# Mutating a nanobody against LSm5

The target was U6 snRNA-associated Sm-like protein LSm5, from Saccharomycetaceae.

Target sequence: MSLLPDVLPLEVIDKTIGQAVWIILQSQPNREFTGTLIGFDDFVNVIIEDAVEWGIDPNDDFKEIIIMEHHGRMLLSGNNIAMLVPGGKR

Starting nanobody, numbered sequentially rather than by an antibody scheme: QVQLVESGGGLVQPGGSLRLSCAASGFTERPRFAGWFRQDPGKEREFVAALGGGGSITAYADSVKGRFTISRDNAKNTLYLQMNNPKPEDTAVYYCARLVYDTSGGGGRYIQYWGQGTQVTVSS

No experiment stood behind these structures or binding outcomes; all were computed predictions.

## 1. Binder positions 30 and 52

Glutamate in place of Arg30 in CDR1, with phenylalanine in place of Gly52 in CDR2, was predicted to be highly detrimental to binding relative to the starting design, which remained the running best. Arg30 had rested against target Ile56 and Asp61 and hydrogen-bonded to the Asp61 backbone, while Gly52 had grazed target Trp22 and Glu64. The variant could not be placed reliably on the target. Charge repulsion at position 30 or crowding at 52 may have been responsible.

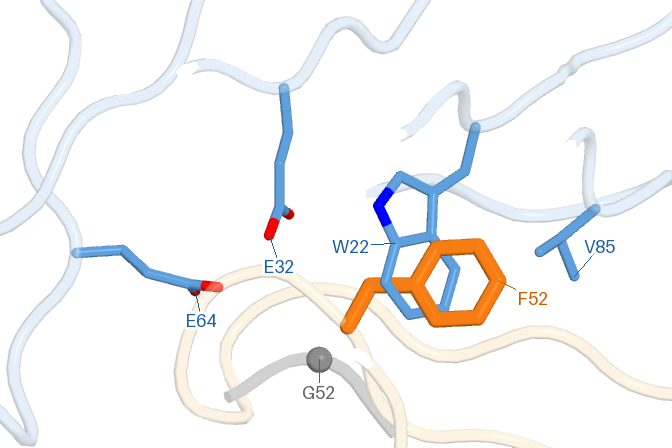
Phenylalanine in place of Gly52, overlaid on the earlier design's pose, with the old residue gray, the new side chain orange and target Trp22, Glu32, Glu64 and Val85 blue. Here and below, any dashes link polar atoms that lie close in one sampled model; only those that persist from model to model count as bonds in the text.

## 2. Binder position 54

Serine in place of Gly54 in CDR2 probably left the binder holding the target far less tightly, and was dropped. The glycine backbone had hydrogen-bonded to target Glu64; with serine, no dependable binding arrangement emerged. Glycine allows backbone angles that other residues disfavor, so even a small side chain may have distorted this turn.

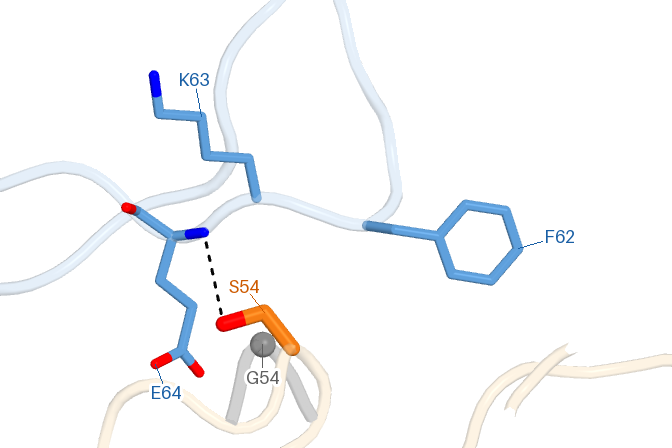
Serine in place of Gly54, with target Phe62, Lys63 and Glu64.

## 3. Binder position 51

The variant with tyrosine in place of Leu51 in CDR2 was expected to bind less avidly than the running best, and was set aside. Both residues only brushed target Trp22, and binder Ile57 gained packing against target Glu64. These contacts did not explain the decline.

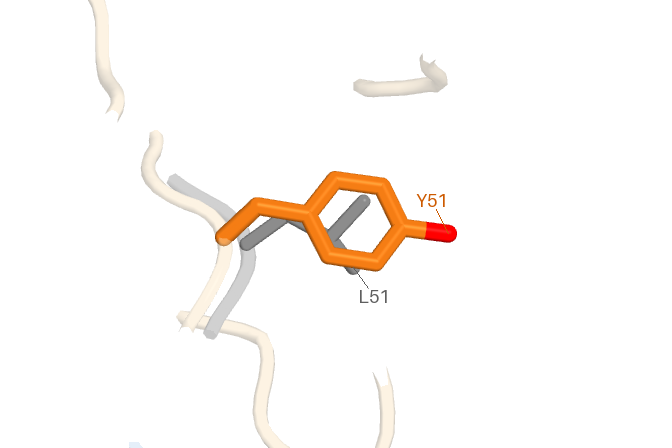
Tyrosine in place of Leu51, with no target residue near enough to draw.

## 4. Binder positions 55 and 110

The computed binding call for tyrosine in place of Gly55 in CDR2, with lysine in place of Tyr110 in CDR3, was a large loss. Neither was kept. Gly55 had made little contact with target Glu64, but Tyr110 had nestled among target Ile24, Gln26, Pro29 and Ala82 and hydrogen-bonded to the Leu25 backbone. The variant's placement was uncertain. A flexible, charged lysine plausibly suited that largely nonpolar patch less than a ring did, although the added bulk at 55 could also have contributed.

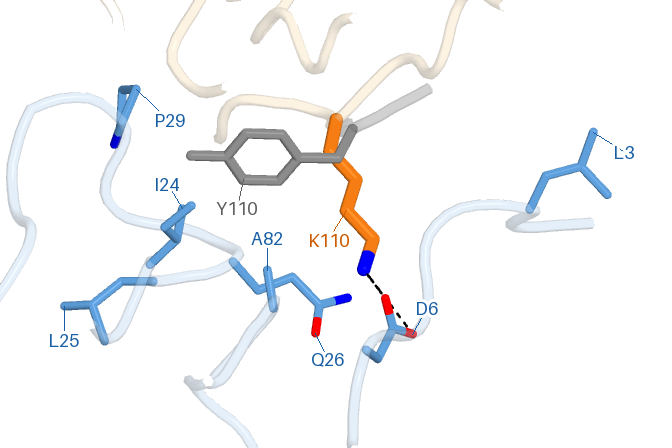
Lysine in place of Tyr110, with target residues including Ile24, Leu25, Gln26, Pro29 and Ala82.

## 5. Binder position 56

Introducing phenylalanine in place of Ser56 in CDR2 was predicted to lower binding, so serine stayed. Phenylalanine preserved the packing against target Trp54 and Glu64 and the backbone hydrogen bond to Glu64, but lacked the hydroxyl that had also bonded to that glutamate. Binder Arg30 lost contact with target Ile56, as did binder Arg32 with target Pro29. The ring apparently sacrificed a useful polar interaction and disturbed CDR1.

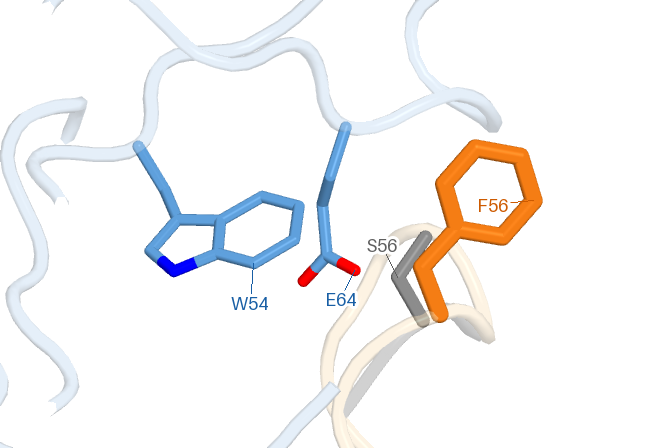
Phenylalanine in place of Ser56, with target Trp54 and Glu64.

## 6. Binder positions 53 and 99

Lysine in place of Gly53 in CDR2, with tryptophan in place of Leu99 in CDR3, made for a worse predicted binder, and both were discarded. Where glycine had skimmed target Phe62 and Glu64, lysine lay against target Ile56 and formed a salt bridge with Asp61. Tryptophan kept leucine's contact with target Met83 and added Ala82. Binder Phe33 and Ile57 also gained packing, while binder Arg30 gained a salt bridge to target Asp61 but left Ile56. Lysine may have competed with Arg30 for space, though the mostly enriched contacts offered no clear explanation.

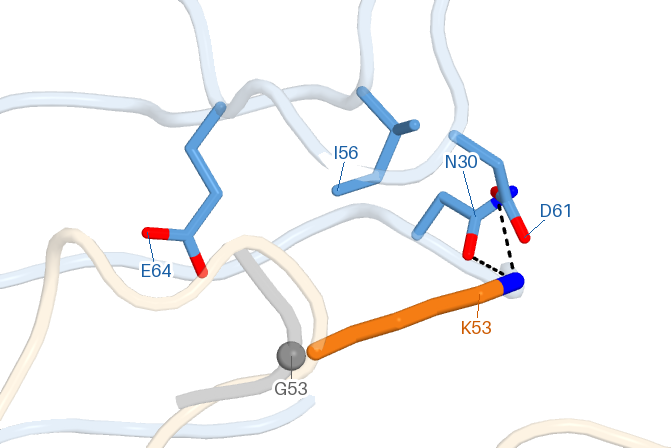
Lysine in place of Gly53, with target Asn30, Ile56, Asp61 and Glu64.

## 7. Binder positions 55 and 57

Serine in place of both Gly55 and Ile57 in CDR2 was predicted to be strongly detrimental to binding, and the running best stood. Gly55 had been marginal to target Glu64, whereas Ile57 had covered target Trp22, Thr34 and Trp54. No trustworthy complex resulted. Removing a hydrophobic side chain from two tryptophans was a plausible cause, but its effect was not isolated.

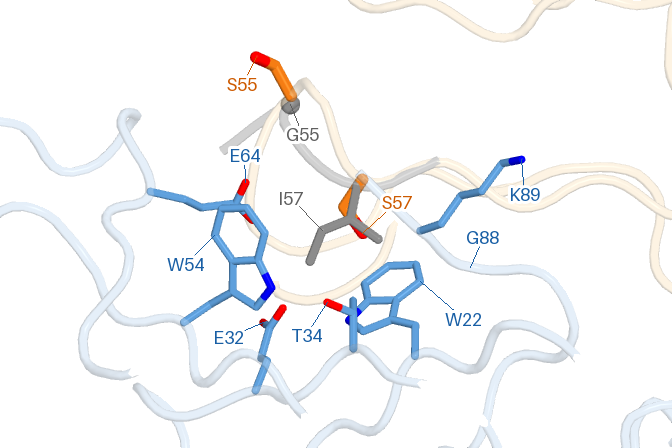
Serine in place of Ile57 and Gly55, overlaid on the earlier design's pose, with target residues including Trp22, Thr34, Trp54 and Glu64.

## 8. Binder position 58

In the prediction, asparagine in place of Thr58 in CDR2 left the binder holding the target about as tightly, and threonine was retained. Both formed a backbone-to-backbone hydrogen bond with target Lys89. That bond used no side-chain atoms, which probably explained the tolerance.

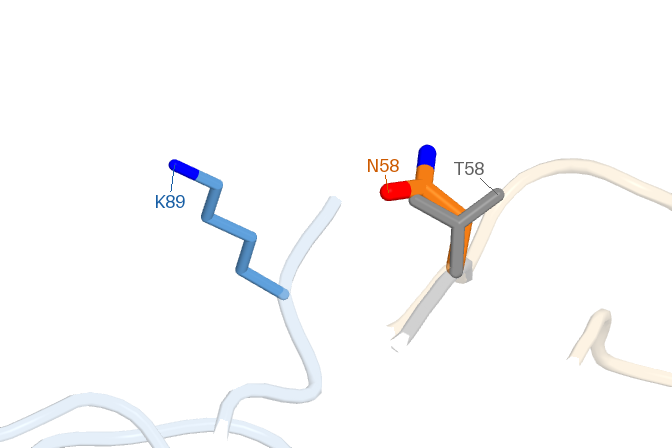
Asparagine in place of Thr58, with target Lys89.

## 9. Binder positions 53 and 55

The variant with asparagine in place of Gly53 and arginine in place of Gly55, both in CDR2, was expected to bind less avidly than the running best, and was not adopted. The glycines had hardly met the target. Asn53 now hydrogen-bonded to the backbone of target Asp61, and the Arg55 backbone to target Glu64. Binder Leu99 reached target Ile24, but binder Arg30 lost target Ile56. The new bonds seemingly did not repay the cost of altering the loop.

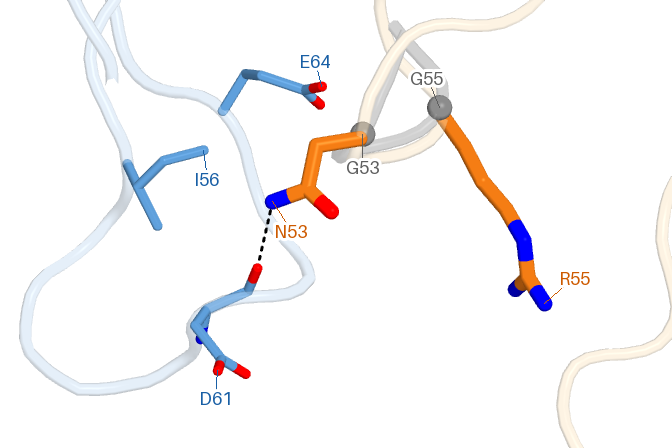
Asparagine in place of Gly53 and arginine in place of Gly55, with target Ile56, Asp61 and Glu64.

## 10. Binder position 55

The computed binding call for arginine in place of Gly55 alone was a loss, so glycine remained. A faint contact with target Glu64 again became a backbone hydrogen bond, with no salt bridge from the new side chain. Binder Leu99 again gained target Ile24, and binder Arg30 lost target Ile56. Arginine thus sufficed to reproduce those shifts, perhaps by reshaping CDR2.

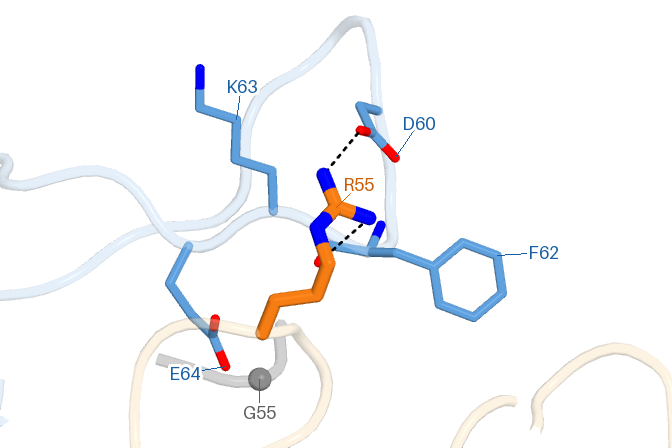
Arginine in place of Gly55, with target Asp60, Phe62, Lys63 and Glu64.

## 11. Binder positions 53 and 54

Introducing arginine in place of Gly53 and lysine in place of Gly54 was predicted to lower binding sharply, and neither went forward. Gly53 had lightly touched target Phe62 and Glu64, and the Gly54 backbone had bonded to Glu64. The variant had no well-defined position on the target. Positive charges might seem suited to this acidic region, but the shape of CDR2 probably mattered more.

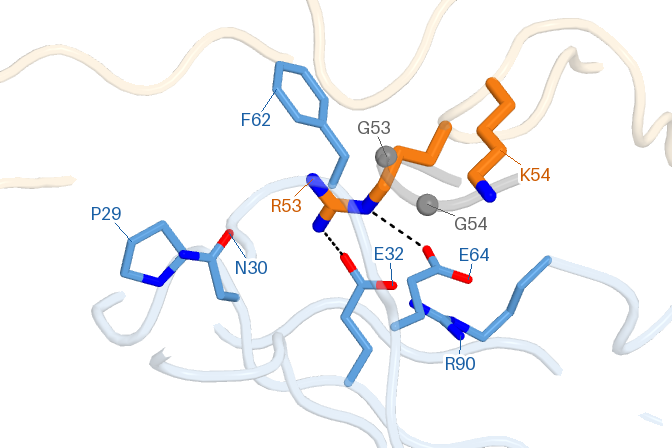
Arginine in place of Gly53 and lysine in place of Gly54, with target residues including Glu32, Phe62 and Glu64.

## 12. Binder position 54

Lysine in place of Gly54 alone made for a far worse predicted binder and was rejected. The running best's arrangement, with its backbone bond from Gly54 to target Glu64, gave way to an uncertain one. Since small, neutral serine had fared similarly, the likeliest problem was the loss of glycine itself.

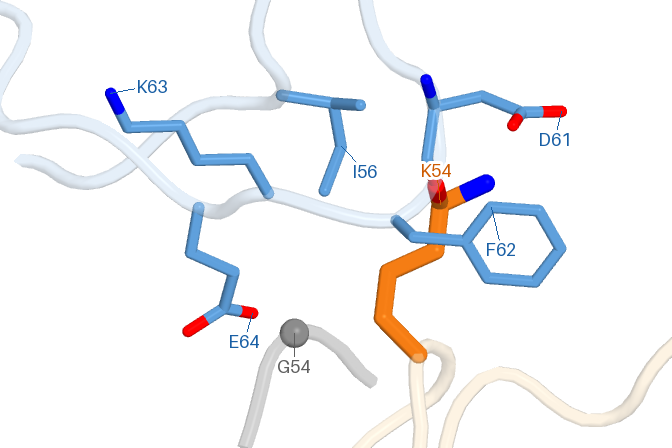
Lysine in place of Gly54, with target Ile56, Asp61, Phe62, Lys63 and Glu64.

## 13. Binder positions 54 and 56

Asparagine in place of Gly54, with glycine in place of Ser56, was expected to be very detrimental to binding, and the running best was unchanged. Both original CDR2 residues had hydrogen-bonded to target Glu64, and Ser56 had also leaned on target Trp54. The new contacts could not be assigned reliably. A glycine two positions along apparently offered no rescue, and it also removed the serine hydroxyl.

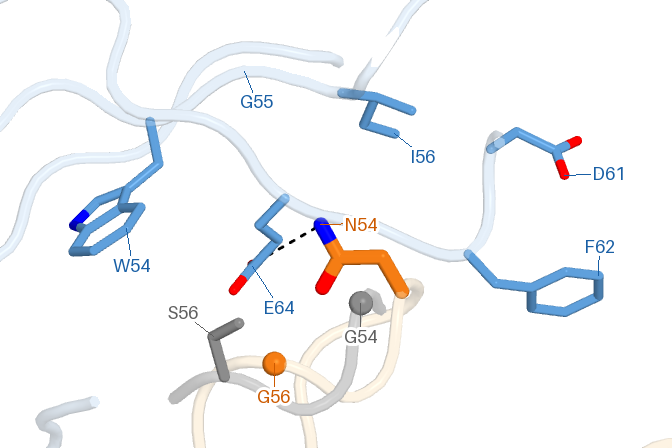
Glycine in place of Ser56 and asparagine in place of Gly54, with target residues including Trp54, Phe62 and Glu64.

## 14. Binder position 101

As modelled, serine in place of Tyr101 in CDR3 left the binder gripping the target less tightly, so tyrosine was kept. Its ring had lain against target Pro29, whereas serine found no consistent partner. Binder Arg30 and Arg32 lost packing against target Ile56 and Pro29, respectively, and binder Tyr110 lost its bond to the target Leu25 backbone. Aromatic rings pair well with proline, and this one may also have steadied neighboring contacts.

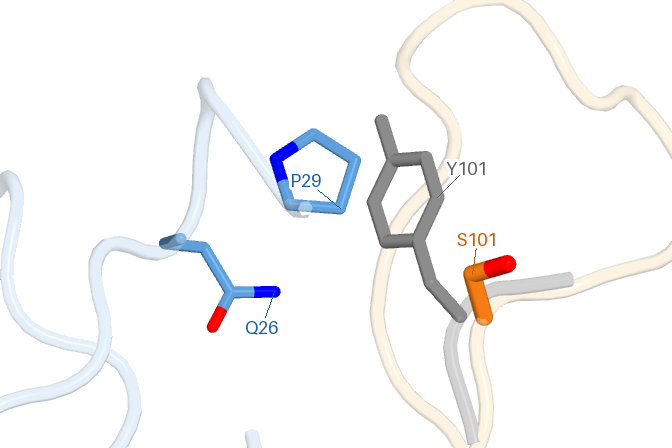
Serine in place of Tyr101, with target Gln26 and Pro29.

## 15. Binder positions 30 and 54

The variant with lysine in place of Arg30 in CDR1 and asparagine in place of Gly54 in CDR2 was predicted to bind far less avidly than the running best, and was dropped. Arg30 had engaged target Ile56 and Asp61, and Gly54 target Glu64, but the variant yielded no convincing complex. Lysine preserved the charge, and losing Gly54 could have sufficed, so the trial said little about position 30.

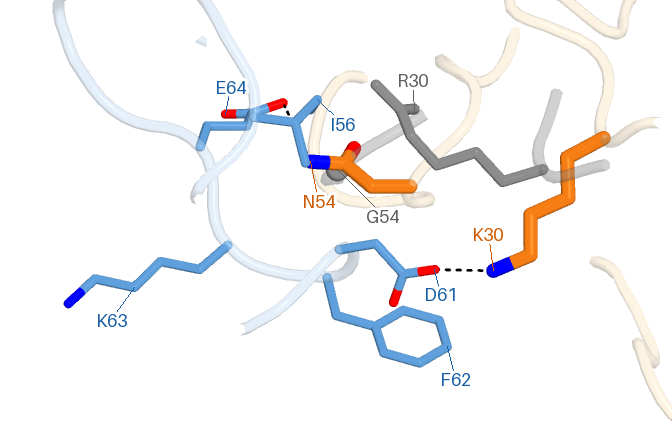
Asparagine in place of Gly54 and lysine in place of Arg30, with target residues including Ile56, Asp61 and Glu64.

## 16. Binder positions 32 and 56

The computed binding call for leucine in place of Arg32 in CDR1, with aspartate in place of Ser56 in CDR2, was a large loss. Both were abandoned. Arg32 had hydrogen-bonded to target Asn30 and the Pro29 backbone, and Ser56 to target Glu64. The variant's binding mode was unresolved. Aspartate may have repelled Glu64, and a leucine side chain cannot form hydrogen bonds, so either mutation could have hurt.

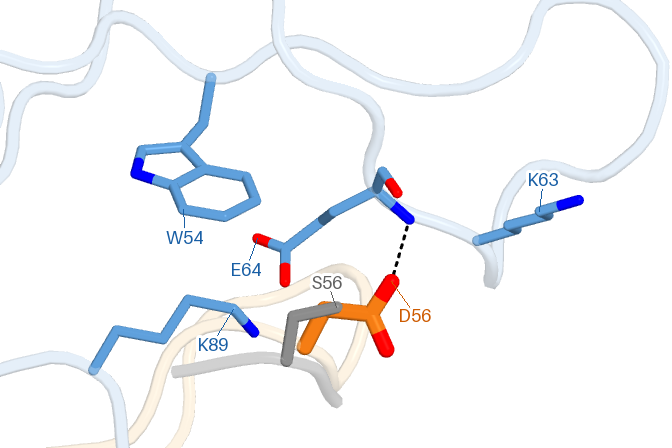
Aspartate in place of Ser56, with target Trp54, Lys63, Glu64 and Lys89.

## 17. Binder positions 52 and 112

Introducing leucine in place of Gly52 in CDR2 and threonine in place of Gln112 in CDR3 was expected to lower binding greatly, and neither was retained. Gly52 had just reached target Trp22 and Glu64, while Gln112 had touched target Leu3 and hydrogen-bonded to its backbone. No reliable placement was found. Leucine, like phenylalanine earlier, may have been too bulky at 52, although neither was tested alone.

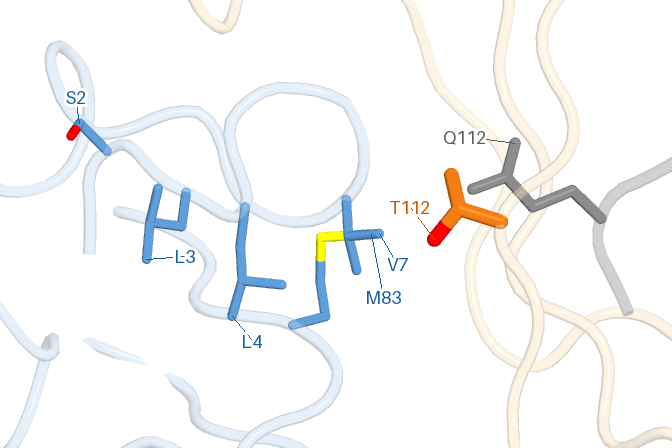
Threonine in place of Gln112, with target Ser2, Leu3, Leu4, Val7 and Met83.

## 18. Binder position 52

Serine in place of Gly52 in CDR2 made for a far better predicted binder, which became the running best. Where glycine had only grazed target Trp22 and Glu64, serine packed against the tryptophan and hydrogen-bonded to the glutamate. It appeared small enough to fill the gap without crowding, while giving the carboxylate another hydrogen-bond donor.

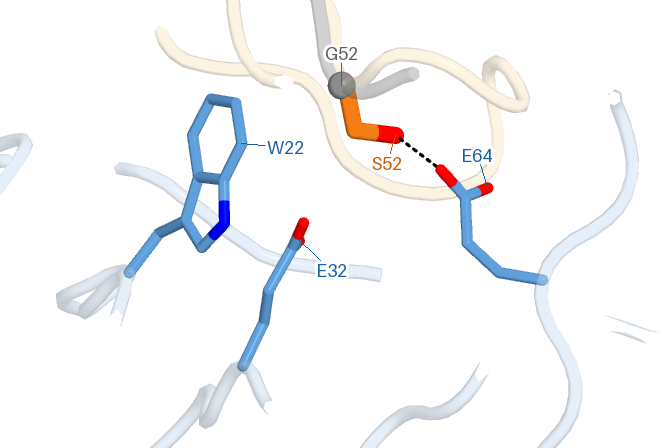
Serine in place of Gly52, with target Trp22, Glu32 and Glu64.

## 19. Binder positions 32 and 112

Asparagine in place of Arg32 in CDR1, with phenylalanine in place of Gln112 in CDR3, was predicted to be beneficial for binding relative to the Ser52-bearing running best. Both were carried forward. Asn32 kept arginine's hydrogen bond to the backbone of target Pro29 and added one to target Glu32. Gln112 had by then only brushed the target's N-terminal residues, whereas Phe112 settled against target Leu4 and Met83. The backbone of binder Gly53 lost a hydrogen bond to target Glu64. The new polar bond, the hydrophobic packing or both may have outweighed that loss.

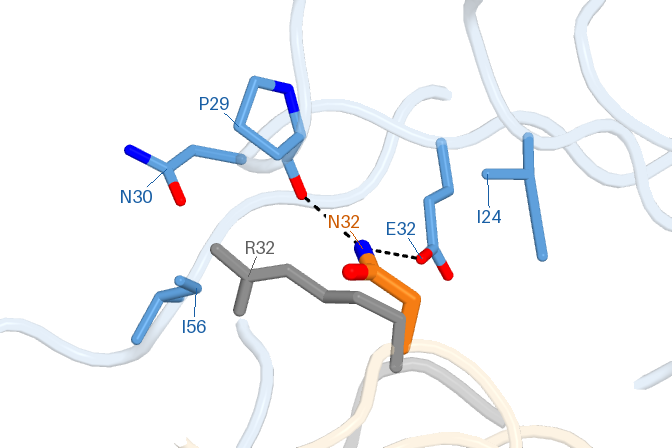
Asparagine in place of Arg32, with target Ile24, Pro29, Asn30, Glu32 and Ile56.

## The resulting design and the target's preferences

The overall best carried asparagine in place of Arg32, serine in place of Gly52 and phenylalanine in place of Gln112. It was predicted to bind far better than the starting design, with a confidently modelled interface.

Final sequence: QVQLVESGGGLVQPGGSLRLSCAASGFTERPNFAGWFRQDPGKEREFVAALSGGGSITAYADSVKGRFTISRDNAKNTLYLQMNNPKPEDTAVYYCARLVYDTSGGGGRYIFYWGQGTQVTVSS

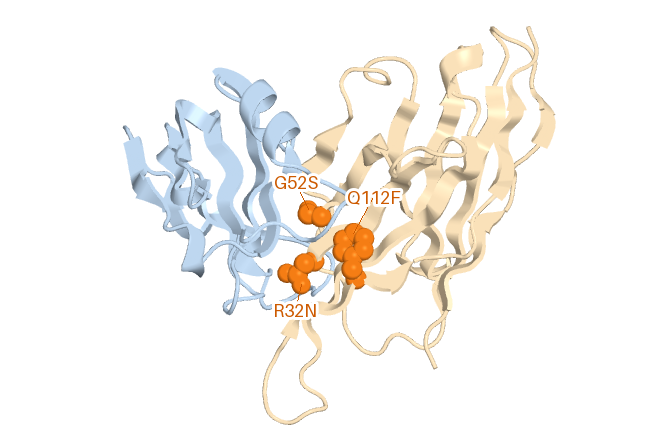
The whole final complex, with the target pale blue, the binder pale orange and side chains that differ from the start as orange spheres.

The predictions favored a compact CDR2 that surrounded target Glu64 with hydrogen-bond donors: small hydroxyl side chains at binder positions 52 and 56, and the backbone of Gly54. Ser52 was the only mutation shown to help by itself. In CDR1, they favored keeping Arg30 beside target Ile56, Asp61 and Glu64, with which it formed a salt bridge in the final design. Polar Asn32 and aromatic Phe112 were favored as a pair.

Hydrophobic and aromatic side chains carried much of the remaining modelled interface. Binder Phe33 and Ile57 shared target Trp22, framework Phe37 and Phe47 met target Val7 and Val85, and binder Leu99, Tyr101 and Tyr110 covered the patch around target Ile24 and Pro29.

The predictions argued against replacing binder Gly54, shrinking Tyr101, or placing tyrosine at 51, arginine at 55 or phenylalanine at 56. Paired mutations suggested, less firmly, avoiding bulk at 52 and 53, acids at 30 and 56, and polar replacements for Ile57 and Tyr110. Extra contacts alone did not ensure better predicted binding, particularly when binder Arg30 lost its hold on target Ile56.